Minibinder design against an HxlR family transcriptional regulator

Target, an HxlR family regulator from Leptotrichiaceae (possibly one domain of it): MVLIKIQKAFEILGKKWSGLVLYTLLEDPMRFTDIRRNIPELSDRVLAERLKELERLQLVKRNVYTRIPVKVEYELTKKGKELEKSMREIEIWAEDNL

Starting minibinder, 87 residues: QRFSLSKLYSLADAISDEEDPFKAFEKYARKRGKTVDDVLDAIFEAGDVADDDDRELYRLLLSSLAEILEESGNYELAEKVKRKLEQ

This is the structural model for those sequences.
Amino acid sequence: MVLIKIQKAFEILGKKWSGLVLYTLLEDPMRFTDIRRNIPELSDRVLAERLKELERLQLVKRNVYTRIPVKVEYELTKKGKELEKSMREIEIWAEDNL
Amino acid sequence: QRFSLSKLYSLADAISDEEDPFKAFEKYARKRGKTVDDVLDAIFEAGDVADDDDRELYRLLLSSLAEILEESGNYELAEKVKRKLEQ
């Protein structure tokens, strides 16, 4: 049903910080501390929790580069990237109305 | 809580892409009022409670730290990390 699916979408995007983490990743892959820097009110603990949830939902993936020293980045999956147009439209609406 | 696991990510970030990874490791510890050895103990604790996904990152981080410590002449600390890797 359309109503059930849109409800799930709002639950994902409406969870505190989740939408902003996804929005931060629209442009480029980012390290944990880079995401954290863009959202200064977000604690390290909560960011780690949100990233793990978004990975479980297959919206974000963790890229681990096996080298010395190891490097870790987060980026949107194909599924996560499909939200970009929607998030850009919400951004435009917010700029015009809030 | 996942507070200890965020240390894996923040340390990995702090030492990655650095010209002198050992100096970056020392700086990371100093900013927290800790020694490098104290930070290693905290990382071991985080790894002990990591799930499967975080455990793979943990072991890659330990491998990086062992190499960094060995190359900087910190052989006792390097051996400590290598022993933990064998567990």
């Amino acid at each position: 049903m359309v109503l059930i699916k849109i409800q799930k979408a709002f639950e994902i995007l409406g969870k505190k910080w989740s939408g902003l983490v996804l929005y931060t990743l629209l442009e480029d892959p980012m390290r944990f501390t880079d995401i954290r820097r863009n959202i200064p009110e977000l604690s390290d603990r909560v960011l780690a929790e949100r990233l793990k949830e978004l990975e479980r939902l297959q919206l974000v993936k963790r890229n681990v580069y096996t080298r010395i020293p190891v490097k870790v980045e987060y980026e949107l999956t194909k599924k996560g990237k499909e939200l970009e147009k929607s998030m850009r439209e919400i951004e435009i609406w917010a700029e015009d109305n809030l | 809580q996942r507070f200890s696991l965020s240390k894996l990510y923040s340390l990995a970030d702090a030492i990655s892409d650095e010209e002198d990874p050992f100096k970056a490791f020392e700086k990371y510890a100093r900013k927290r009022g800790k020694t490098v050895d104290d930070v290693l103990d905290a990382i071991f604790e985080a790894g002990d409670v990591a799930d499967d996904d975080d455990r793979e990152l943990y072991r890659l981080l330990l491998s990086s730290l062992a190499e960094i410590l060995e190359e900087s002449g910190n052989y006792e600390l390097a051996e400590k990390v290598k022993r933990k890797l064998e567990q």

The site spans helical residues of the target, including Phe32, Thr33, Arg45 and Lys52, and a pair of strands joined by a loop from Thr66 to Val70. It mixes hydrophobic patches with basic side chains. At the start, binder helix 1 lies against target Arg31, Phe32 and Thr33, while helix 4 follows the strands and their loop. All structures and binding effects here are computed estimates that have not been tested experimentally. Each candidate is made from, and compared with, the best design so far, called the parent sequence.

With D17E in place, the binder is predicted to bind the target worse. Binder Asp17, in helix 1, forms salt bridges with target Arg67 and Lys71. Glutamate keeps the charge but holds it farther out, where a carboxylate may sit awkwardly. The candidate has no reliable pose in which to check this, and it is dropped.

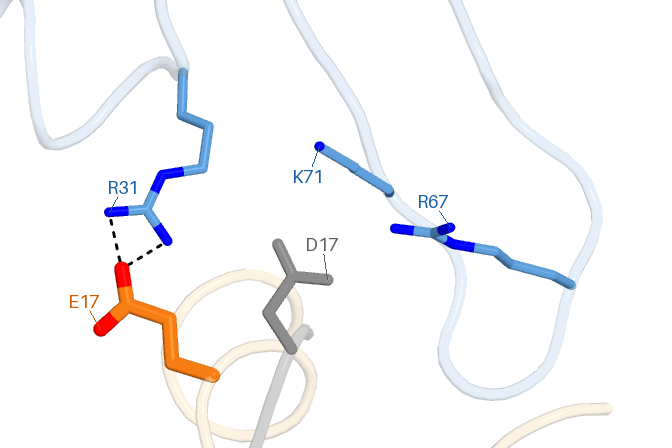
D17E near target Arg31, Arg67 and Lys71, with the old side chain gray, the new one orange and target residues blue. Here and below, any dashes link polar atoms that lie close in one sampled model; some don't hold up in repeat predictions, and the text doesn't count them.

As long as I68A is included, the binder is expected to underperform the parent sequence. Binder Ile68, in helix 4, rests against target Pro69, and with alanine the placement of the binder becomes uncertain. A methyl group is probably too small to support the target loop, so isoleucine stays.

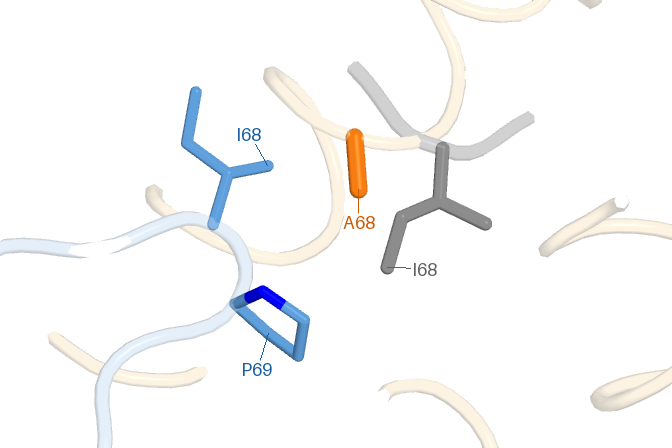
Binder mutation I68A beside target Ile68 and Pro69.

For F3Y, the predicted call is enhanced binding. Binder residue 3, in the loop before helix 1, lies against target Arg45 with either ring, and binder Tyr9 gains a contact with target Ala48. The added hydroxyl shows no hydrogen bond to the target, so the benefit may come from a small change in seating. F3Y is carried forward.

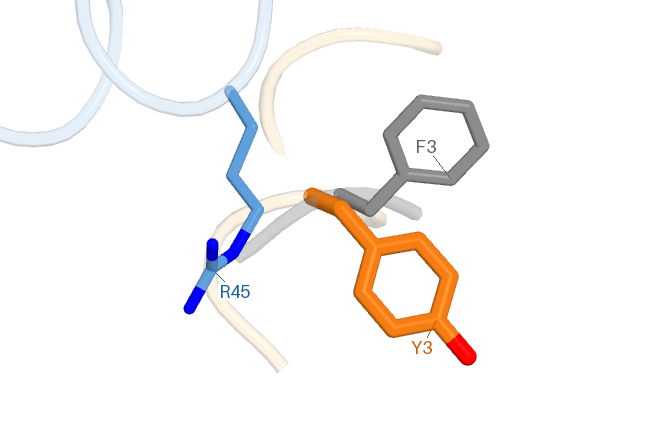
F3Y beside target Arg45.

With D17M and K82R in place, modeled binding is worse. Binder Met17 trades the salt bridges to target Arg67 and Lys71 for packing on Arg31, while binder residue 82, in helix 5, has no steady target contact before or after. Binder Ser16 gains a hydrogen bond to target Arg31, binder Asp13 loses its backbone bond to that arginine, and binder Pro21 and Ile68 leave target Pro69. The lost packing may explain the result. Neither mutation is kept.

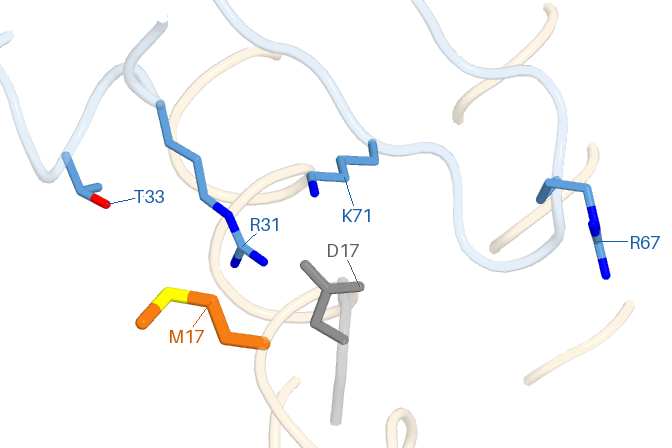
D17M among target Arg31, Thr33, Arg67 and Lys71.

As long as D13Q and D54E are included, the binder is expected to fall far behind the parent sequence. Binder Asp13, in helix 1, hydrogen bonds to the backbone of target Phe32 and Thr33 and to the Thr33 side chain. Binder Asp54, in helix 4, pairs with target Lys52 and Arg62. Longer side chains could disturb either network, but the candidate yields no dependable complex and is discarded.

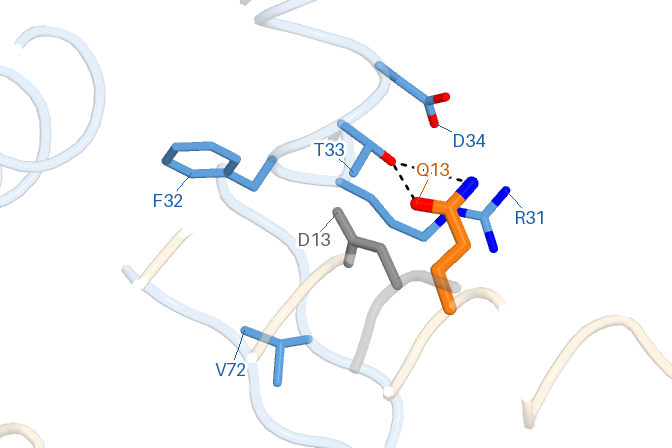
D13Q near target Arg31, Phe32 and Thr33.

For D17M with S63Q, the predicted call is essentially unchanged binding. Binder Met17 again swaps salt bridges for packing on target Arg31, and binder residue 63, in helix 4, gives up a faint contact with target Ile68. This time the packing on target Pro69 survives. The salt bridges of binder Asp17 may be dispensable, unless S63Q offsets their loss. The parent sequence stands.

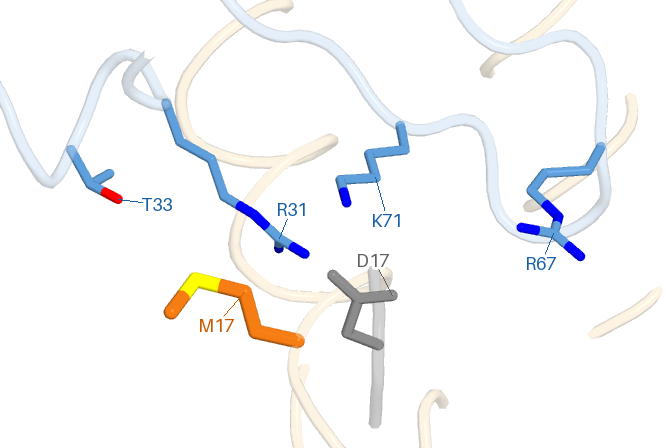
D17M with target Arg31, Thr33, Arg67 and Lys71.

With R2P and D53S in place, the binder is predicted to bind about the same. Binder Arg2, in the opening loop, lies against target Glu49, whereas proline only grazes target Arg45. Binder residue 53, in helix 4, bonds to target Arg62 through its backbone, which serine does as well as aspartate. Neither mutation is adopted.

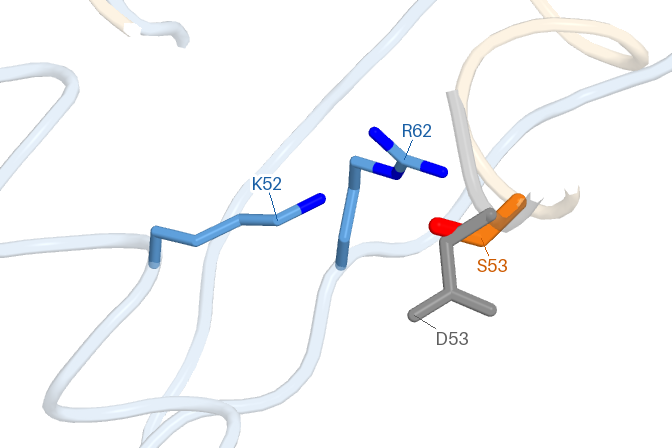
D53S near target Lys52 and Arg62.

As long as S10V and D17M are included, the binder is expected to outbind the parent sequence. Binder Ser10, in helix 1, hardly reaches target Thr33, but valine packs against Phe32 and Thr33. Binder Met17 settles on target Arg31 as before. Since the earlier pairings with D17M bring no gain, the hydrophobic contact of valine is a plausible cause, though it is not tested alone. Both mutations are kept.

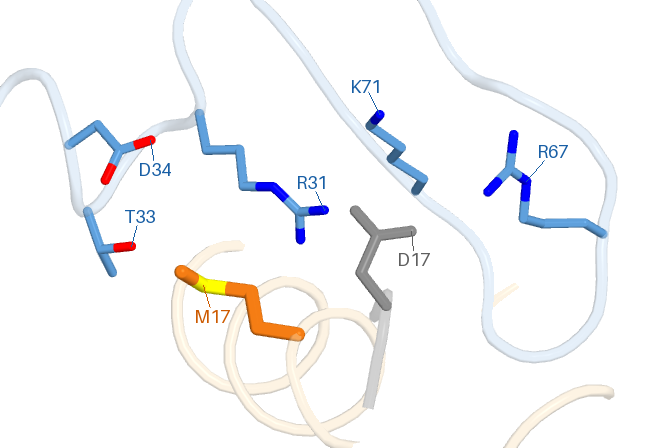
D17M near target Arg31, Thr33, Asp34, Arg67 and Lys71.

For D13L, the predicted call is greatly reduced binding. A leucine side chain cannot accept the hydrogen bonds that binder Asp13 takes from target Phe32 and Thr33, and no trustworthy pose emerges. Covering those polar groups without satisfying them is probably costly. Aspartate stays.

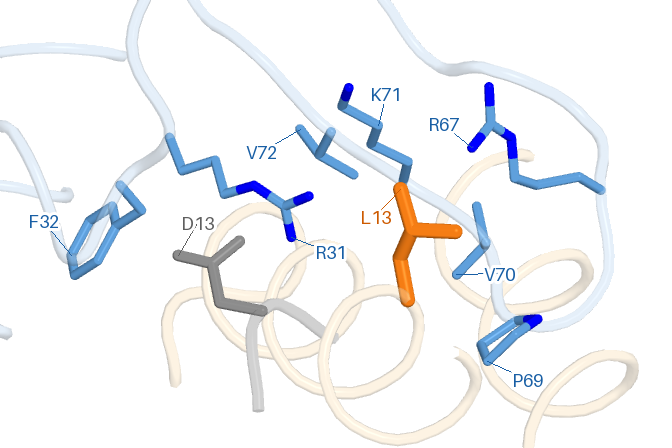
D13L laid onto the parent's pose, near target Arg31, Phe32, Lys71 and Val72.

With D13Y, P21D, D54L and E67V in place, modeled binding is far worse. The binder loses the carboxylates of Asp13 and Asp54. It also changes Pro21 in helix 2 and Glu67 in helix 4, which touch target Pro69 and Ile68 respectively. The lost polar networks are likely suspects, but the binder cannot be placed reliably and the effects cannot be separated. The set is dropped.

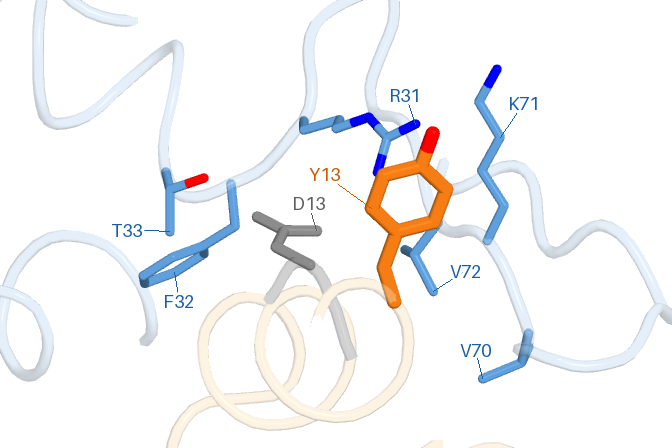
D13Y laid onto the parent's pose, near target Arg31, Phe32 and Thr33.

As long as S63Q is included, now on its own, the binder is expected to outbind the parent sequence. Neither serine nor glutamine at this helix 4 position holds a steady contact with the target, so the contacts do not explain the gain. S63Q is carried forward.

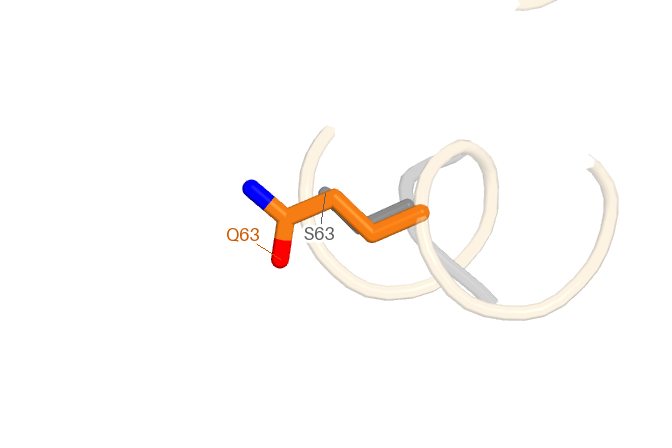
S63Q, with no target residue close enough to be drawn.

For S16D with D54E, the predicted call is reduced binding. In helix 1, binder Asp16 replaces a hydrogen bond to target Arg31 with salt bridges to Arg31 and Arg67, and packs against target Lys71. Binder Glu54, however, holds target Arg62 but loses Lys52. Binder Tyr9 and Pro21 also leave target Ala48 and Pro69. These losses may outweigh the new charge pairs, and the candidate is set aside.

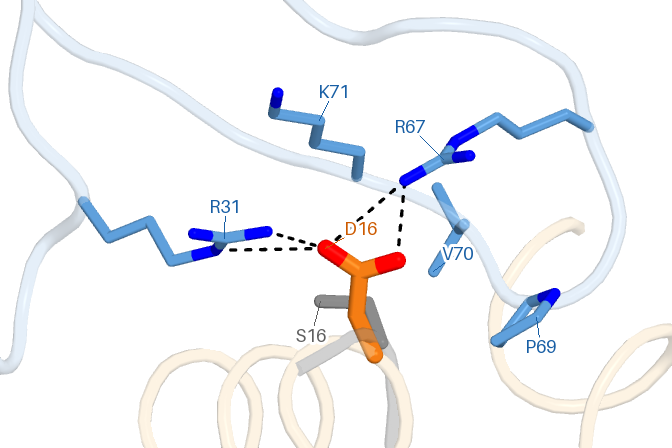
S16D near target Arg31, Arg67 and Lys71.

With D13N in place, the binder is predicted to bind far worse. Asparagine is almost the same size as binder Asp13, but it is neutral and swaps an accepting oxygen for a donating amide nitrogen. The complex no longer settles into a credible arrangement. This suggests that the hydrogen bonds from target Phe32 and Thr33 need the carboxylate itself, and that a similar shape is not enough. Aspartate is retained.

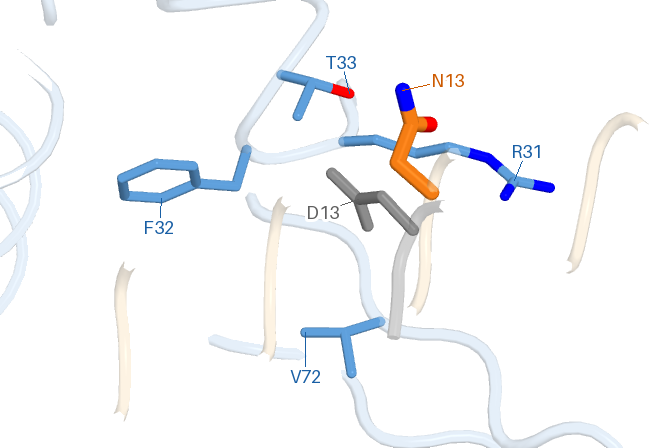
D13N laid onto the parent's pose, near target Arg31, Phe32, Thr33 and Val72.

As long as Y9L and S16D are included, the binder is expected to outbind the parent sequence. Binder Leu9, in helix 1, keeps target Phe32 and meets Tyr74 instead of Ala48, while binder Asp16 again pairs with target Arg31 and Arg67. Binder Leu5 gains target Lys52, and binder Leu57 shifts from target Val70 to Arg62 and Val64, although binder Pro21 and Asp53 lose contacts. Both mutations are kept. The contrast with the earlier S16D candidate suggests that D54E is a liability, that Y9L helps, or both.

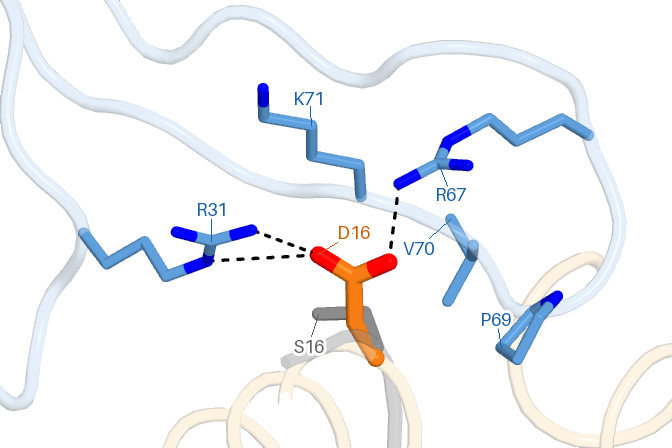
S16D among target Arg31, Arg67, Pro69, Val70 and Lys71.

For S6A, K7D, I15L and K27R together, the predicted call is enhanced binding. In helix 1, binder Ala6 keeps the contact with target Asp44 and adds Arg45. Binder Lys7 has no lasting partner on the target, whereas aspartate forms a salt bridge with that same arginine. Binder Leu15 rests on target Pro69 as isoleucine does, and binder residue 27, in helix 2, stays out of the interface. Binder Leu5 picks up target Arg62 as binder Leu57 leaves Arg62 and Val64. Reversing a charge beside an arginine plausibly helps, but no mutation is isolated. All four are carried forward.

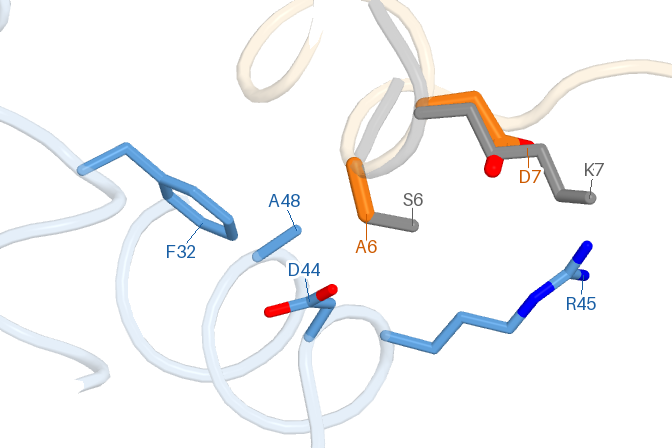
S6A and K7D near target Phe32, Asp44, Arg45 and Ala48.

With L9N, A12G, L15A and D54P in place, modeled binding is far worse. Asparagine puts a polar group where binder Leu9 meets target Phe32 and Tyr74, and alanine shortens the side chain that lies on target Pro69. Glycine removes the methyl of binder Ala12, which brushes target Val70 and Val72, and may loosen helix 1. Proline cannot pair with target Lys52 and Arg62 and may distort helix 4. Any of these could contribute, the pose is too uncertain to say which, and none is kept.

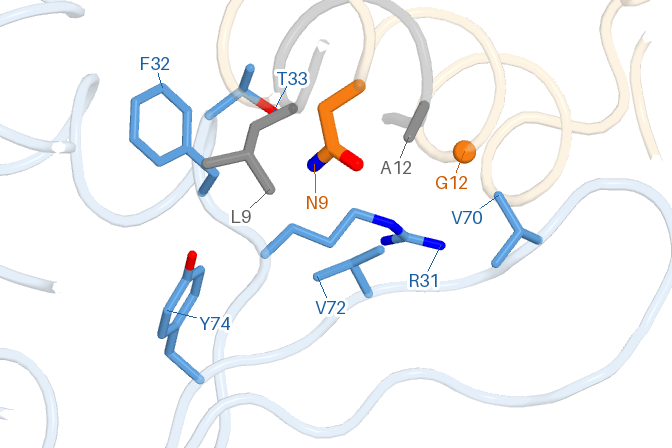
L9N and A12G laid onto the parent's pose, near target Phe32, Val70, Val72 and Tyr74.

As long as S4A, D16K, L61E and S64A are included, the binder is expected to underperform the parent sequence. Binder Lys16 lies against target Pro69 and Lys71 but gives up the salt bridge to Arg31. In helix 4, binder Ala64 loses serine's packing on target Pro69 and its hydrogen bond to the Val70 backbone, while binder residue 61 only skims Val70 either way. Binder Ala4, in the opening loop, touches target Arg45 more fully than serine does, but binder Met17 and Leu60 leave target Arg31 and Val70. A positive charge in a basic patch and the missing hydrogen bond are both plausible costs. The candidate is dropped.

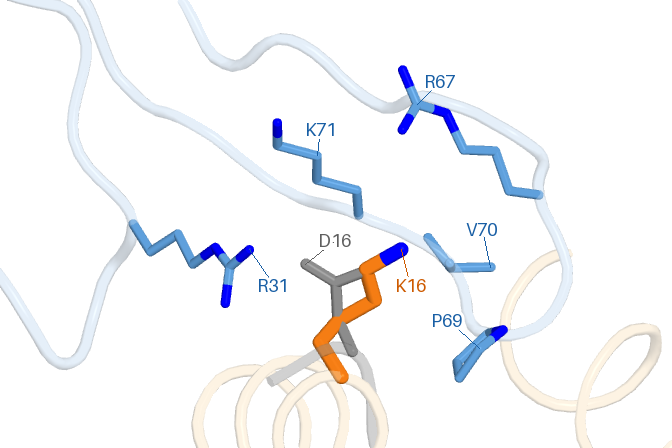
D16K near target Arg31, Arg67, Pro69 and Lys71.

For S4D, P21G, L60I and E67A, the predicted call is about the same binding. Binder Asp4 turns a faint contact with target Arg45 into a salt bridge, and binder Ile60, in helix 4, keeps target Val70 and adds Val64 and Thr66. Binder Gly21 loses target Pro69, while binder Ala67 touches target Ile68 as glutamate does. Gains and losses may cancel, and the parent sequence stands.

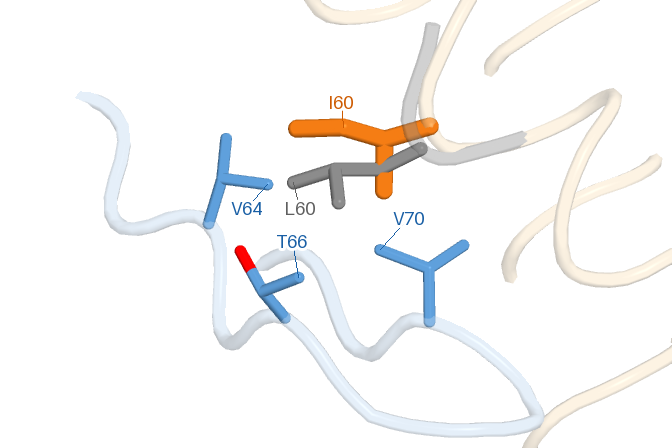
L60I beside target Val64, Thr66 and Val70.

The best design overall carries F3Y, S6A, K7D, Y9L, S10V, I15L, S16D, D17M, K27R and S63Q. It is predicted to bind far better than the starting minibinder, and its interface is modeled with confidence.

Final sequence: QRYSLADLLVLADALDMEEDPFKAFERYARKRGKTVDDVLDAIFEAGDVADDDDRELYRLLLQSLAEILEESGNYELAEKVKRKLEQ

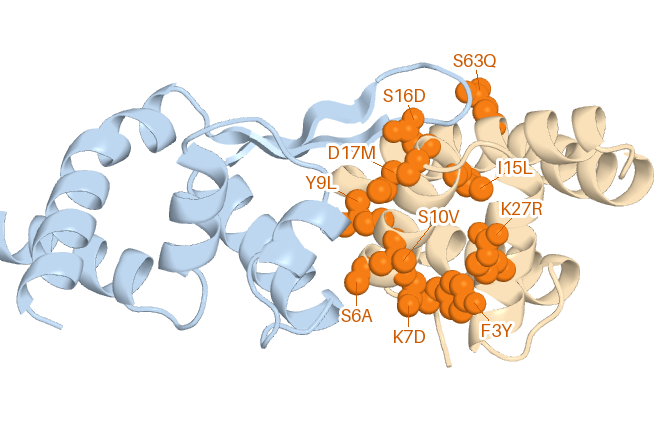
The whole final complex, with the target pale blue, the binder pale orange and side chains that differ from the start as orange spheres.

Against this target, the predictions most clearly favor aspartate at binder position 13, hydrogen bonded to target Phe32 and Thr33. Every candidate that replaces it fares far worse, even with asparagine. They also favor acidic side chains facing the target's basic ones: binder Asp54 at Lys52 and Arg62, Asp16 at Arg31 and Asp7 at Arg45, though these are only varied alongside other mutations. Aliphatic side chains at binder positions 9 and 10 appear to suit target Phe32, tyrosine is preferred to phenylalanine at binder position 3, and methionine is accommodated at 17. Around target Pro69, the favored design keeps binder Leu15, Pro21 and Ile68, with binder Ser64 bonded to the backbone of target Val70. The predictions argue against trimming binder Ile68 to alanine and, less directly, against replacing binder Asp54, placing a positive charge at position 16 or putting a small polar side chain at position 9.